A binder for this NUDIX domain-containing protein from Hyphomicrobiales faces a mixed chemical problem. The site combines clustered glutamates and scattered arginines with leucines, alanines and aromatic rings, so the binder must cover nonpolar surface without burying charges that have no partner.

Target sequence: MNDGLRTPGLAMRLAFRAAMFAARYSRWMLLGVRGIVLDEAQGVFLVRHSYVAGWHLPGGGVEVGETVHDALARELAEEGNIVVDGAPVLHGVFFNRTLANRDHIAVFLVRGFHQTAARLPDREIADCGFFPLDRLPEGTTQPVRARLAEAIEGAPAAASW

Starting binder: VIDGVDLNEADAKFFINALLSEYKKLFLKKYPTKEAEESFNKFAKVAFDKIMEVDKERGGKLTVKQTDKLFLREFMKFVGAYVDYKASQ

The two are predicted to dock like this:
Amino acid sequence: MNDGLRTPGLAMRLAFRAAMFAARYSRWMLLGVRGIVLDEAQGVFLVRHSYVAGWHLPGGGVEVGETVHDALARELAEEGNIVVDGAPVLHGVFFNRTLANRDHIAVFLVRGFHQTAARLPDREIADCGFFPLDRLPEGTTQPVRARLAEAIEGAPAAASW
Amino acid sequence: VIDGVDLNEADAKFFINALLSEYKKLFLKKYPTKEAEESFNKFAKVAFDKIMEVDKERGGKLTVKQTDKLFLREFMKFVGAYVDYKASQ
């Protein structure tokens, strides 16, 4: 009978307000990571999310208590079934104008890795895989193309994503 | 301080919906378009289902703090993807 949409009691509502207040003021300064996972034969690993158009580099936010390397490894495992085997090389840190104009993305080149299984689509990841660098899928986003040109062709890294 | 209190399923759903409502306002303030709202609504369904699956795996024992952390993780991934998409428009 109870479907879980009832209004919580006063103490719980106060806890929710306290949590939301803290999140609003403490979380808009973000650091993210992205991986250029590059296989000599197959090309670069890209993901397409179910909720936004385009092909993107795998990655996500760095959480409290994580290093950038921890976050990179976690996101590659989640989004690609990718296990990092070598030392990723920091390509650059890029300013990203998001909701708070304080976000930065650390981009790593990952050549030492193995994939434990094909990453099957689910509710979050609509598609993913490796794509030859000369045949990137339609809708590969401009920032991804820019990072690949820098990392592969040796162009100077931009300051912004 | 009660942010460490375990949430029952009903309270977790209520809190996730409250987070979605607040963050939708913030997102649409920056991107006030029908297309941006549609993208957020797709994200919202994915995030809600994903967090409720984690709650079930933990026997319905997620705290307010853990739920907030999981939500922020999902929201930041969404915003990153959306910003990439907009940069290509």
């Amino acid at each position: 009978m109870n479907d879980g949409l009832r209004t919580p009691g006063l103490a719980m509502r106060l806890a929710f307000r306290a949590a939301m207040f803290a999140a609003r003021y403490s979380r808009w300064m973000l650091l993210g990571v992205r991986g250029i996972v590059l296989d000599e034969a197959q090309g670069v690993f890209l993901v397409r999310h179910s909720y936004v158009a385009g092909w993107h580099l795998p990655g996500g936010g760095v959480e409290v208590g994580e290093t950038v390397h921890d976050a990179l490894a976690r996101e590659l495992a989640e989004e690609g079934n990718i296990v990092v085997d070598g030392a990723p090389v920091l390509h650059g840190v890029f300013f990203n104008r998001t909701l708070a104009n304080r976000d930065h993305i650390a981009v790593f080149l990952v050549r030492g890795f193995h994939q434990t299984a094909a990453r099957l689509p689910d509710r979050e990841i609509a598609d993913c895989g490796f794509f030859p660098l000369d045949r990137l899928p339609e809708g590969t986003t401009q920032p991804v193309r820019a990072r690949l040109a820098e990392a592969i062709e040796g162009a100077p890294a931009a300051a912004s994503w | 301080v009660i942010d460490g209190v375990d949430l029952n399923e009903a309270d977790a759903k209520f809190f996730i919906n409250a987070l979605l409502s607040e963050y939708k306002k913030l997102f649409l303030k920056k991107y006030p378009t029908k297309e941006a709202e549609e993208s957020f609504n797709k994200f919202a369904k994915v995030a809600f289902d994903k967090i409720m699956e984690v709650d079930k795996e933990r026997g319905g024992k997620l705290t307010v703090k853990q739920t907030d952390k999981l939500f922020l993780r999902e929201f930041m991934k969404f915003v990153g993807a959306y910003v990439d998409y907009k940069a290509s428009q």

All structures and binding changes here are computed by a model, not measured. Each candidate makes one replacement in the running best, which is initially the starting binder.

## Position 53

What does serine in place of Glu53, in the binder's second helix, do? Predicted binding stays about the same, so glutamate remains. Serine gives up the salt bridge to target Arg123 and finds no lasting partner. That bridge may be worth little, or a new one between binder Lys50 and target Glu78 may compensate.

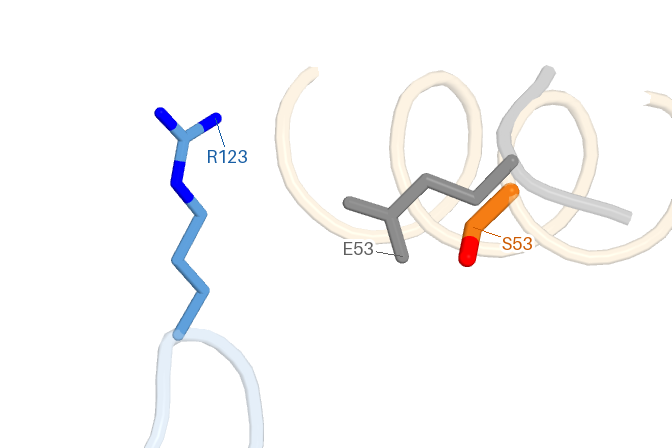
Serine in place of Glu53 near target Arg123, with the old side chain gray, the new one orange and the target's residues blue. Throughout, dashed lines are the polar contacts of just the one model drawn; some don't hold up in repeat predictions, and the text doesn't count them.

## Position 75

How does tyrosine in place of Phe75, in the third helix, fare? It is predicted to bind about equally well and is not kept. Either ring rests against target Leu99, and the added hydroxyl gains no hydrogen bond to the target.

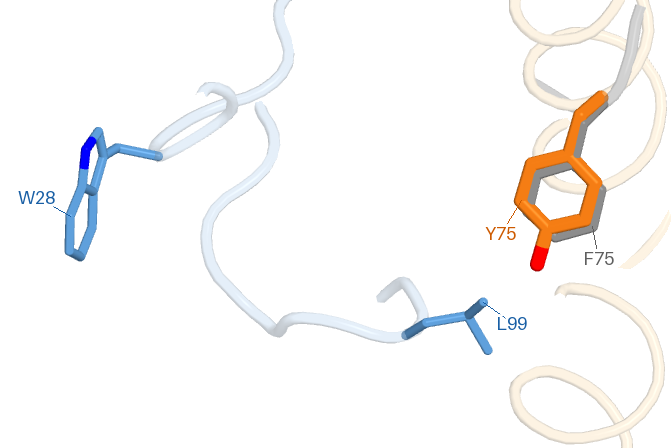
Tyrosine in place of Phe75, with target Trp28 and Leu99.

## Position 11

What follows from glutamate in place of Asp11, in the first helix? The replacement is predicted to strengthen binding, and this candidate becomes the running best. Aspartate forms a salt bridge with target Arg6 and touches target Pro8. Glutamate, one methylene longer, keeps the bridge, hydrogen-bonds to that arginine's backbone and lies against target Leu5, Arg6 and Leu10.

The binder also shifts: its Asp3 pairs with target Arg17, while its Phe14 and Phe15 leave target Phe16. The extra reach probably suits this target loop, though the gain may belong partly to the wider rearrangement.

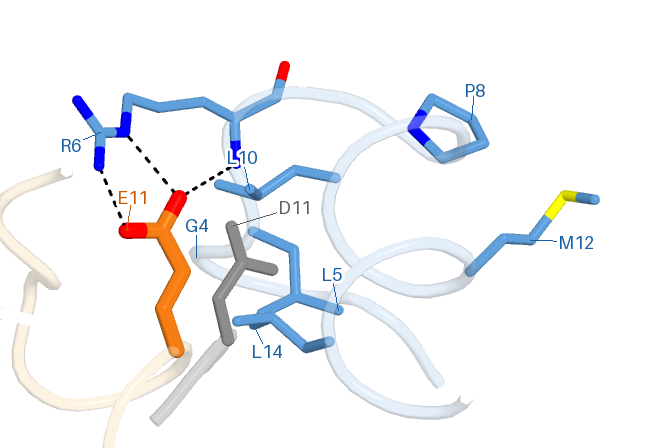
Glutamate in place of Asp11, with target residues including Leu5, Arg6, Pro8 and Leu10.

## Position 1

Does serine in place of Val1, in the binder's opening loop, matter? The model sees essentially no change in binding, and valine stays. Both side chains only graze target Arg13, probably too lightly for polarity to count.

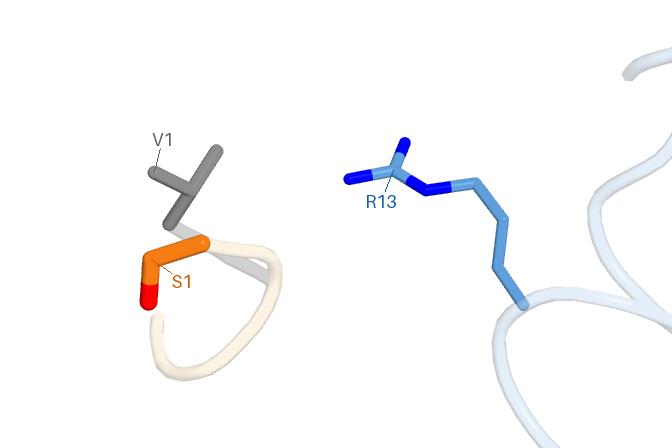
Serine in place of Val1, beside target Arg13.

## Position 68

What happens with phenylalanine in place of Asp68, in the third helix? This candidate is predicted to bind worse and is set aside. Aspartate forms a salt bridge with target Arg17 and touches target Phe21, whereas phenylalanine meets target Ala23. The binder moves, and its Asp3 also loses target Arg17. A bulky, rigid ring may not fit the previous arrangement.

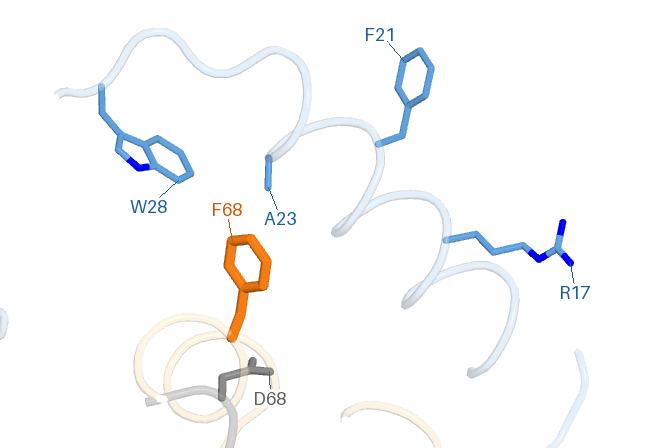
Phenylalanine in place of Asp68, with target Arg17, Phe21, Ala23 and Trp28.

## Position 30

How does methionine in place of Lys30, in the first helix, compare? It is predicted to bind better and is carried forward. Lysine lies against target Thr98 and Leu99, with hydrogen bonds to the threonine's backbone and to target Asn101. Methionine keeps only the leucine contact. Plausibly, those bonds do not repay the cost of drawing a charge out of water, and a nonpolar chain makes a better neighbor for leucine.

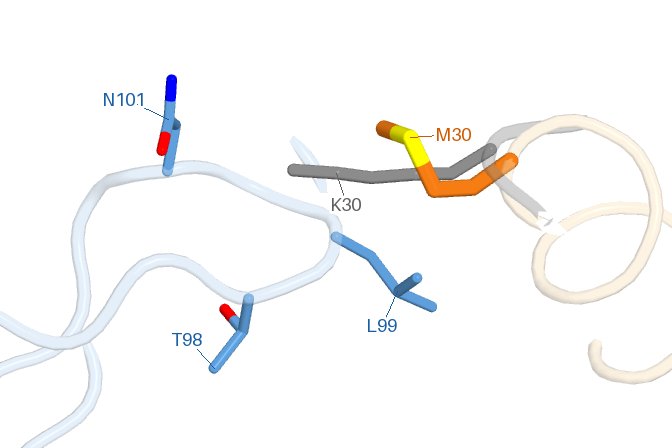
Methionine in place of Lys30, with target Thr98, Leu99 and Asn101.

## Position 23

What is the effect of phenylalanine in place of Tyr23, also in the first helix? Binding is predicted to strengthen, giving a new running best. Both rings sit against target Phe21, Ala22 and Tyr25, so the likely benefit is removing a hydroxyl from largely nonpolar surroundings. Binder Leu19 also gains contact with target Phe21, and binder Val64 with target Arg17.

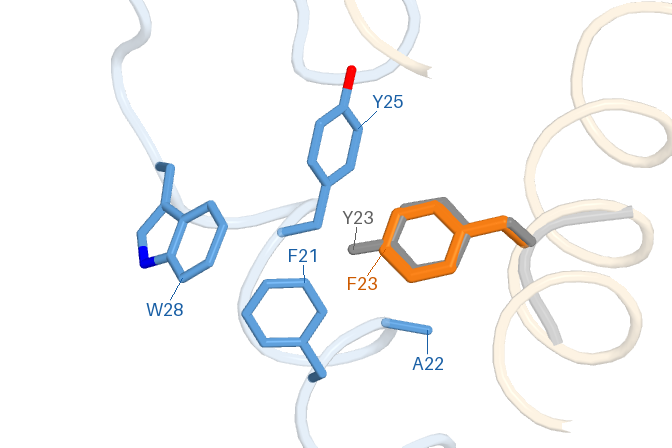
Phenylalanine in place of Tyr23, with target Phe21, Ala22, Tyr25 and Trp28.

## Position 22

What comes of reversing a first-helix charge, with lysine in place of Glu22? Predicted binding holds level, and glutamate is retained. Both residues lean on target Ala18 and Ala19, which suggests that the hydrocarbon stem matters more here than the charged tip.

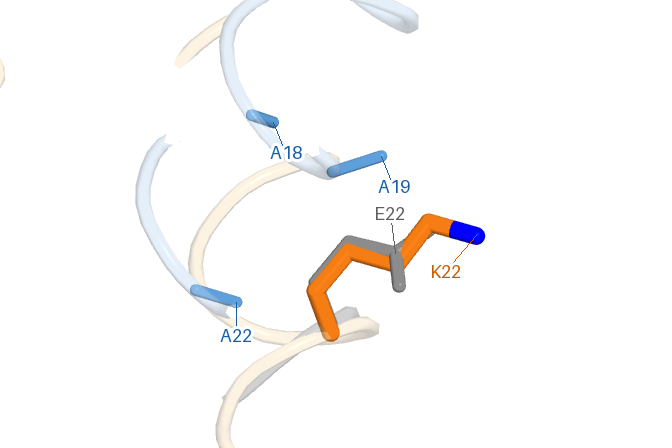
Lysine in place of Glu22, with target Ala18, Ala19 and Ala22.

## Position 68 again

How does methionine in place of Asp68 fare? It is predicted to bind about as well as the running best, which stands. Methionine loses the salt bridge but still touches target Arg17 and Phe21. The bridge thus seems replaceable, and the phenylalanine result more likely reflects shape than lost charge.

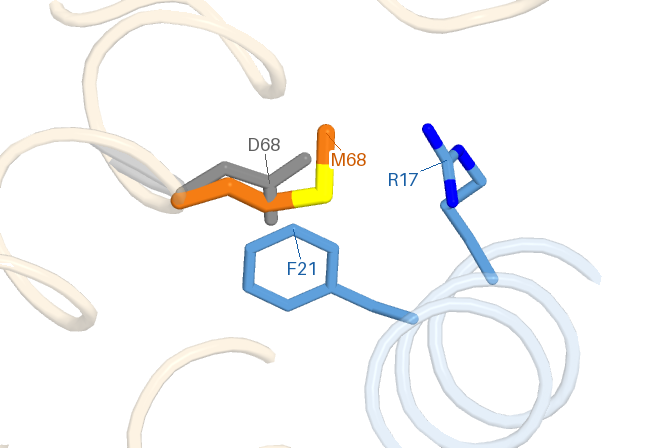
Methionine in place of Asp68, with target Arg17 and Phe21.

## Position 14

What does valine in place of Phe14, in the first helix, change? Computed binding hardly moves, so phenylalanine stays. The smaller side chain no longer reaches target Leu5 but still meets target Ala11 and Leu14, which appears to be enough.

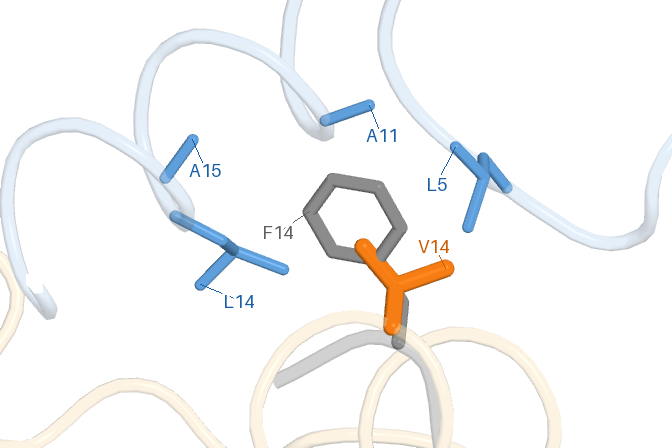
Valine in place of Phe14, with target Leu5, Ala11, Leu14 and Ala15.

## Position 76

What about arginine in place of Met76, in the third helix? The prediction is about the same, and methionine remains. Arginine preserves the packing against target Leu30 and Gly61 and adds hydrogen bonds to the backbone of target Leu31 and Val62. These may only offset the cost of partly burying its charge.

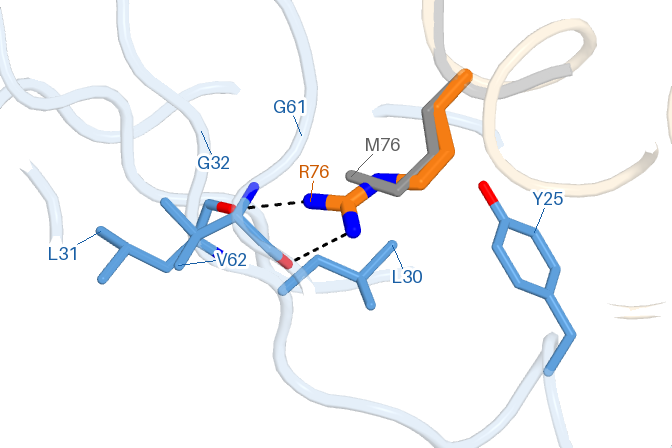
Arginine in place of Met76, with target residues including Leu30, Leu31, Gly61 and Val62.

## Position 41

Does aspartate in place of Asn41, in the second helix, alter binding? No appreciable change is predicted, and it is not adopted. Neither residue keeps in contact with the target, so the new charge presumably has little to act on.

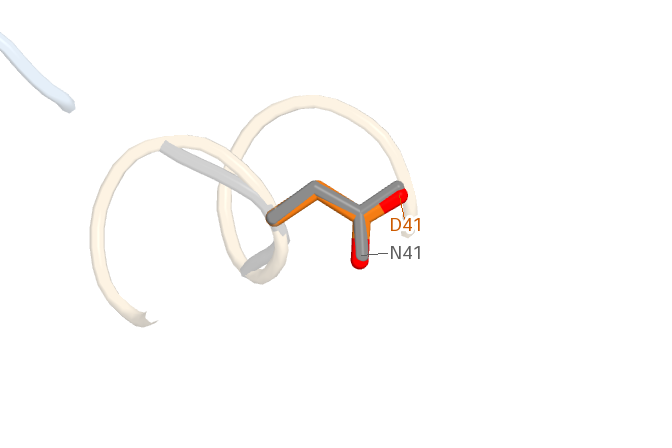
Aspartate in place of Asn41, with no target residue near enough to draw.

## Position 76 again

How does isoleucine in place of Met76 compare? Modelled binding is similar, leaving the running best as it is. The branched chain holds target Leu30 but loses target Gly61. Every residue tried here touches that leucine, which may be the contact that counts.

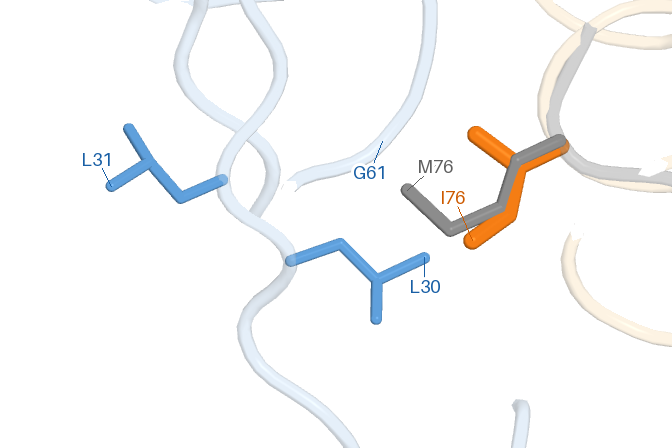
Isoleucine in place of Met76, with target Leu30, Leu31 and Gly61.

## Position 10

What results from phenylalanine in place of Ala10, early in the first helix? It is predicted to bind neither better nor worse, so alanine stays. Alanine touches target Gly4, and the ring also reaches target Asp3. A glycine and an acid in a loop probably offer little nonpolar surface to bury.

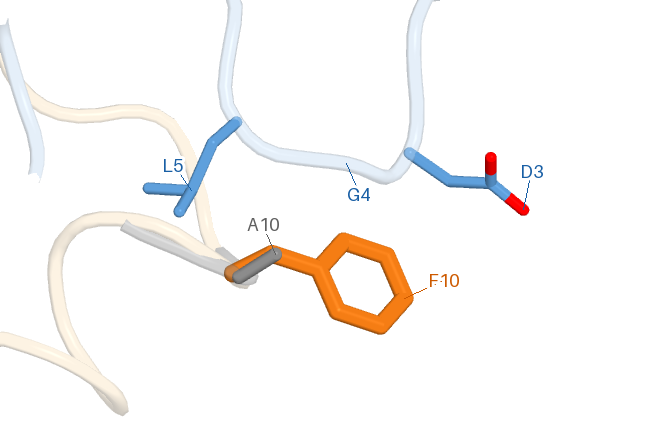
Phenylalanine in place of Ala10, with target Asp3, Gly4 and Leu5.

## Position 81

What does valine in place of Ala81, in the third helix, do? It leaves predicted binding about level and is not carried forward. Valine retains alanine's contacts with target Val52 and His56 and adds target His49 and Tyr51. The contacts do not explain why the extra packing brings no gain.

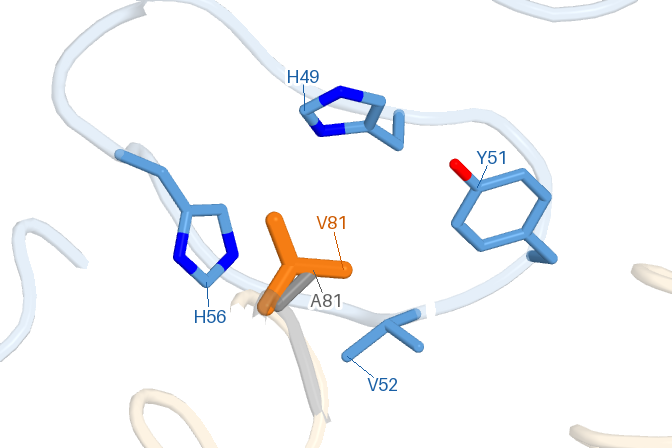
Valine in place of Ala81, with target His49, Tyr51, Val52 and His56.

## What the target asks of a binder

The best design overall has glutamate in place of Asp11, phenylalanine in place of Tyr23 and methionine in place of Lys30. It is predicted to bind far better than the starting binder, and its interface is modelled with confidence.

Final sequence: VIDGVDLNEAEAKFFINALLSEFKKLFLKMYPTKEAEESFNKFAKVAFDKIMEVDKERGGKLTVKQTDKLFLREFMKFVGAYVDYKASQ

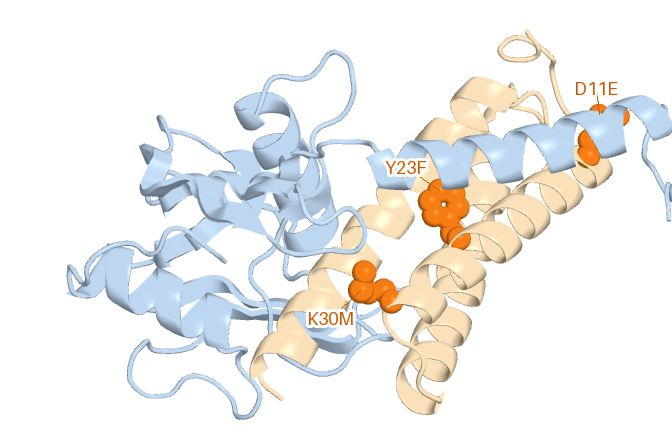
The whole final complex, with the target pale blue, the binder pale orange and the side chains that differ from the start as orange spheres.

Along the binder's first helix, the predictions favor an acid at position 11 long enough to reach both the side chain and backbone of target Arg6. They also favor a ring without a hydroxyl at position 23, against target Phe21, Ala22 and Tyr25, and an uncharged, nonpolar chain at position 30, beside target Leu99.

The third helix carries much of the remaining modelled interface. Its nonpolar Leu72, Phe75, Met76 and Phe78 cover target residues including Tyr25, Leu30, Tyr51 and Leu99. Binder Lys77 pairs with target Glu75, Glu78 and Glu124, and binder Asp84 with target Arg34. Of these binder positions, only 75 and 76 are varied, and both tolerate alternatives, so the case for the others rests on contacts alone.

At binder position 68, the predictions favor aspartate or flexible methionine and argue against a bulky ring. They also caution against adding size or hydrogen bonds for their own sake, since extra contacts at positions 10, 76 and 81 leave expected binding about where it was.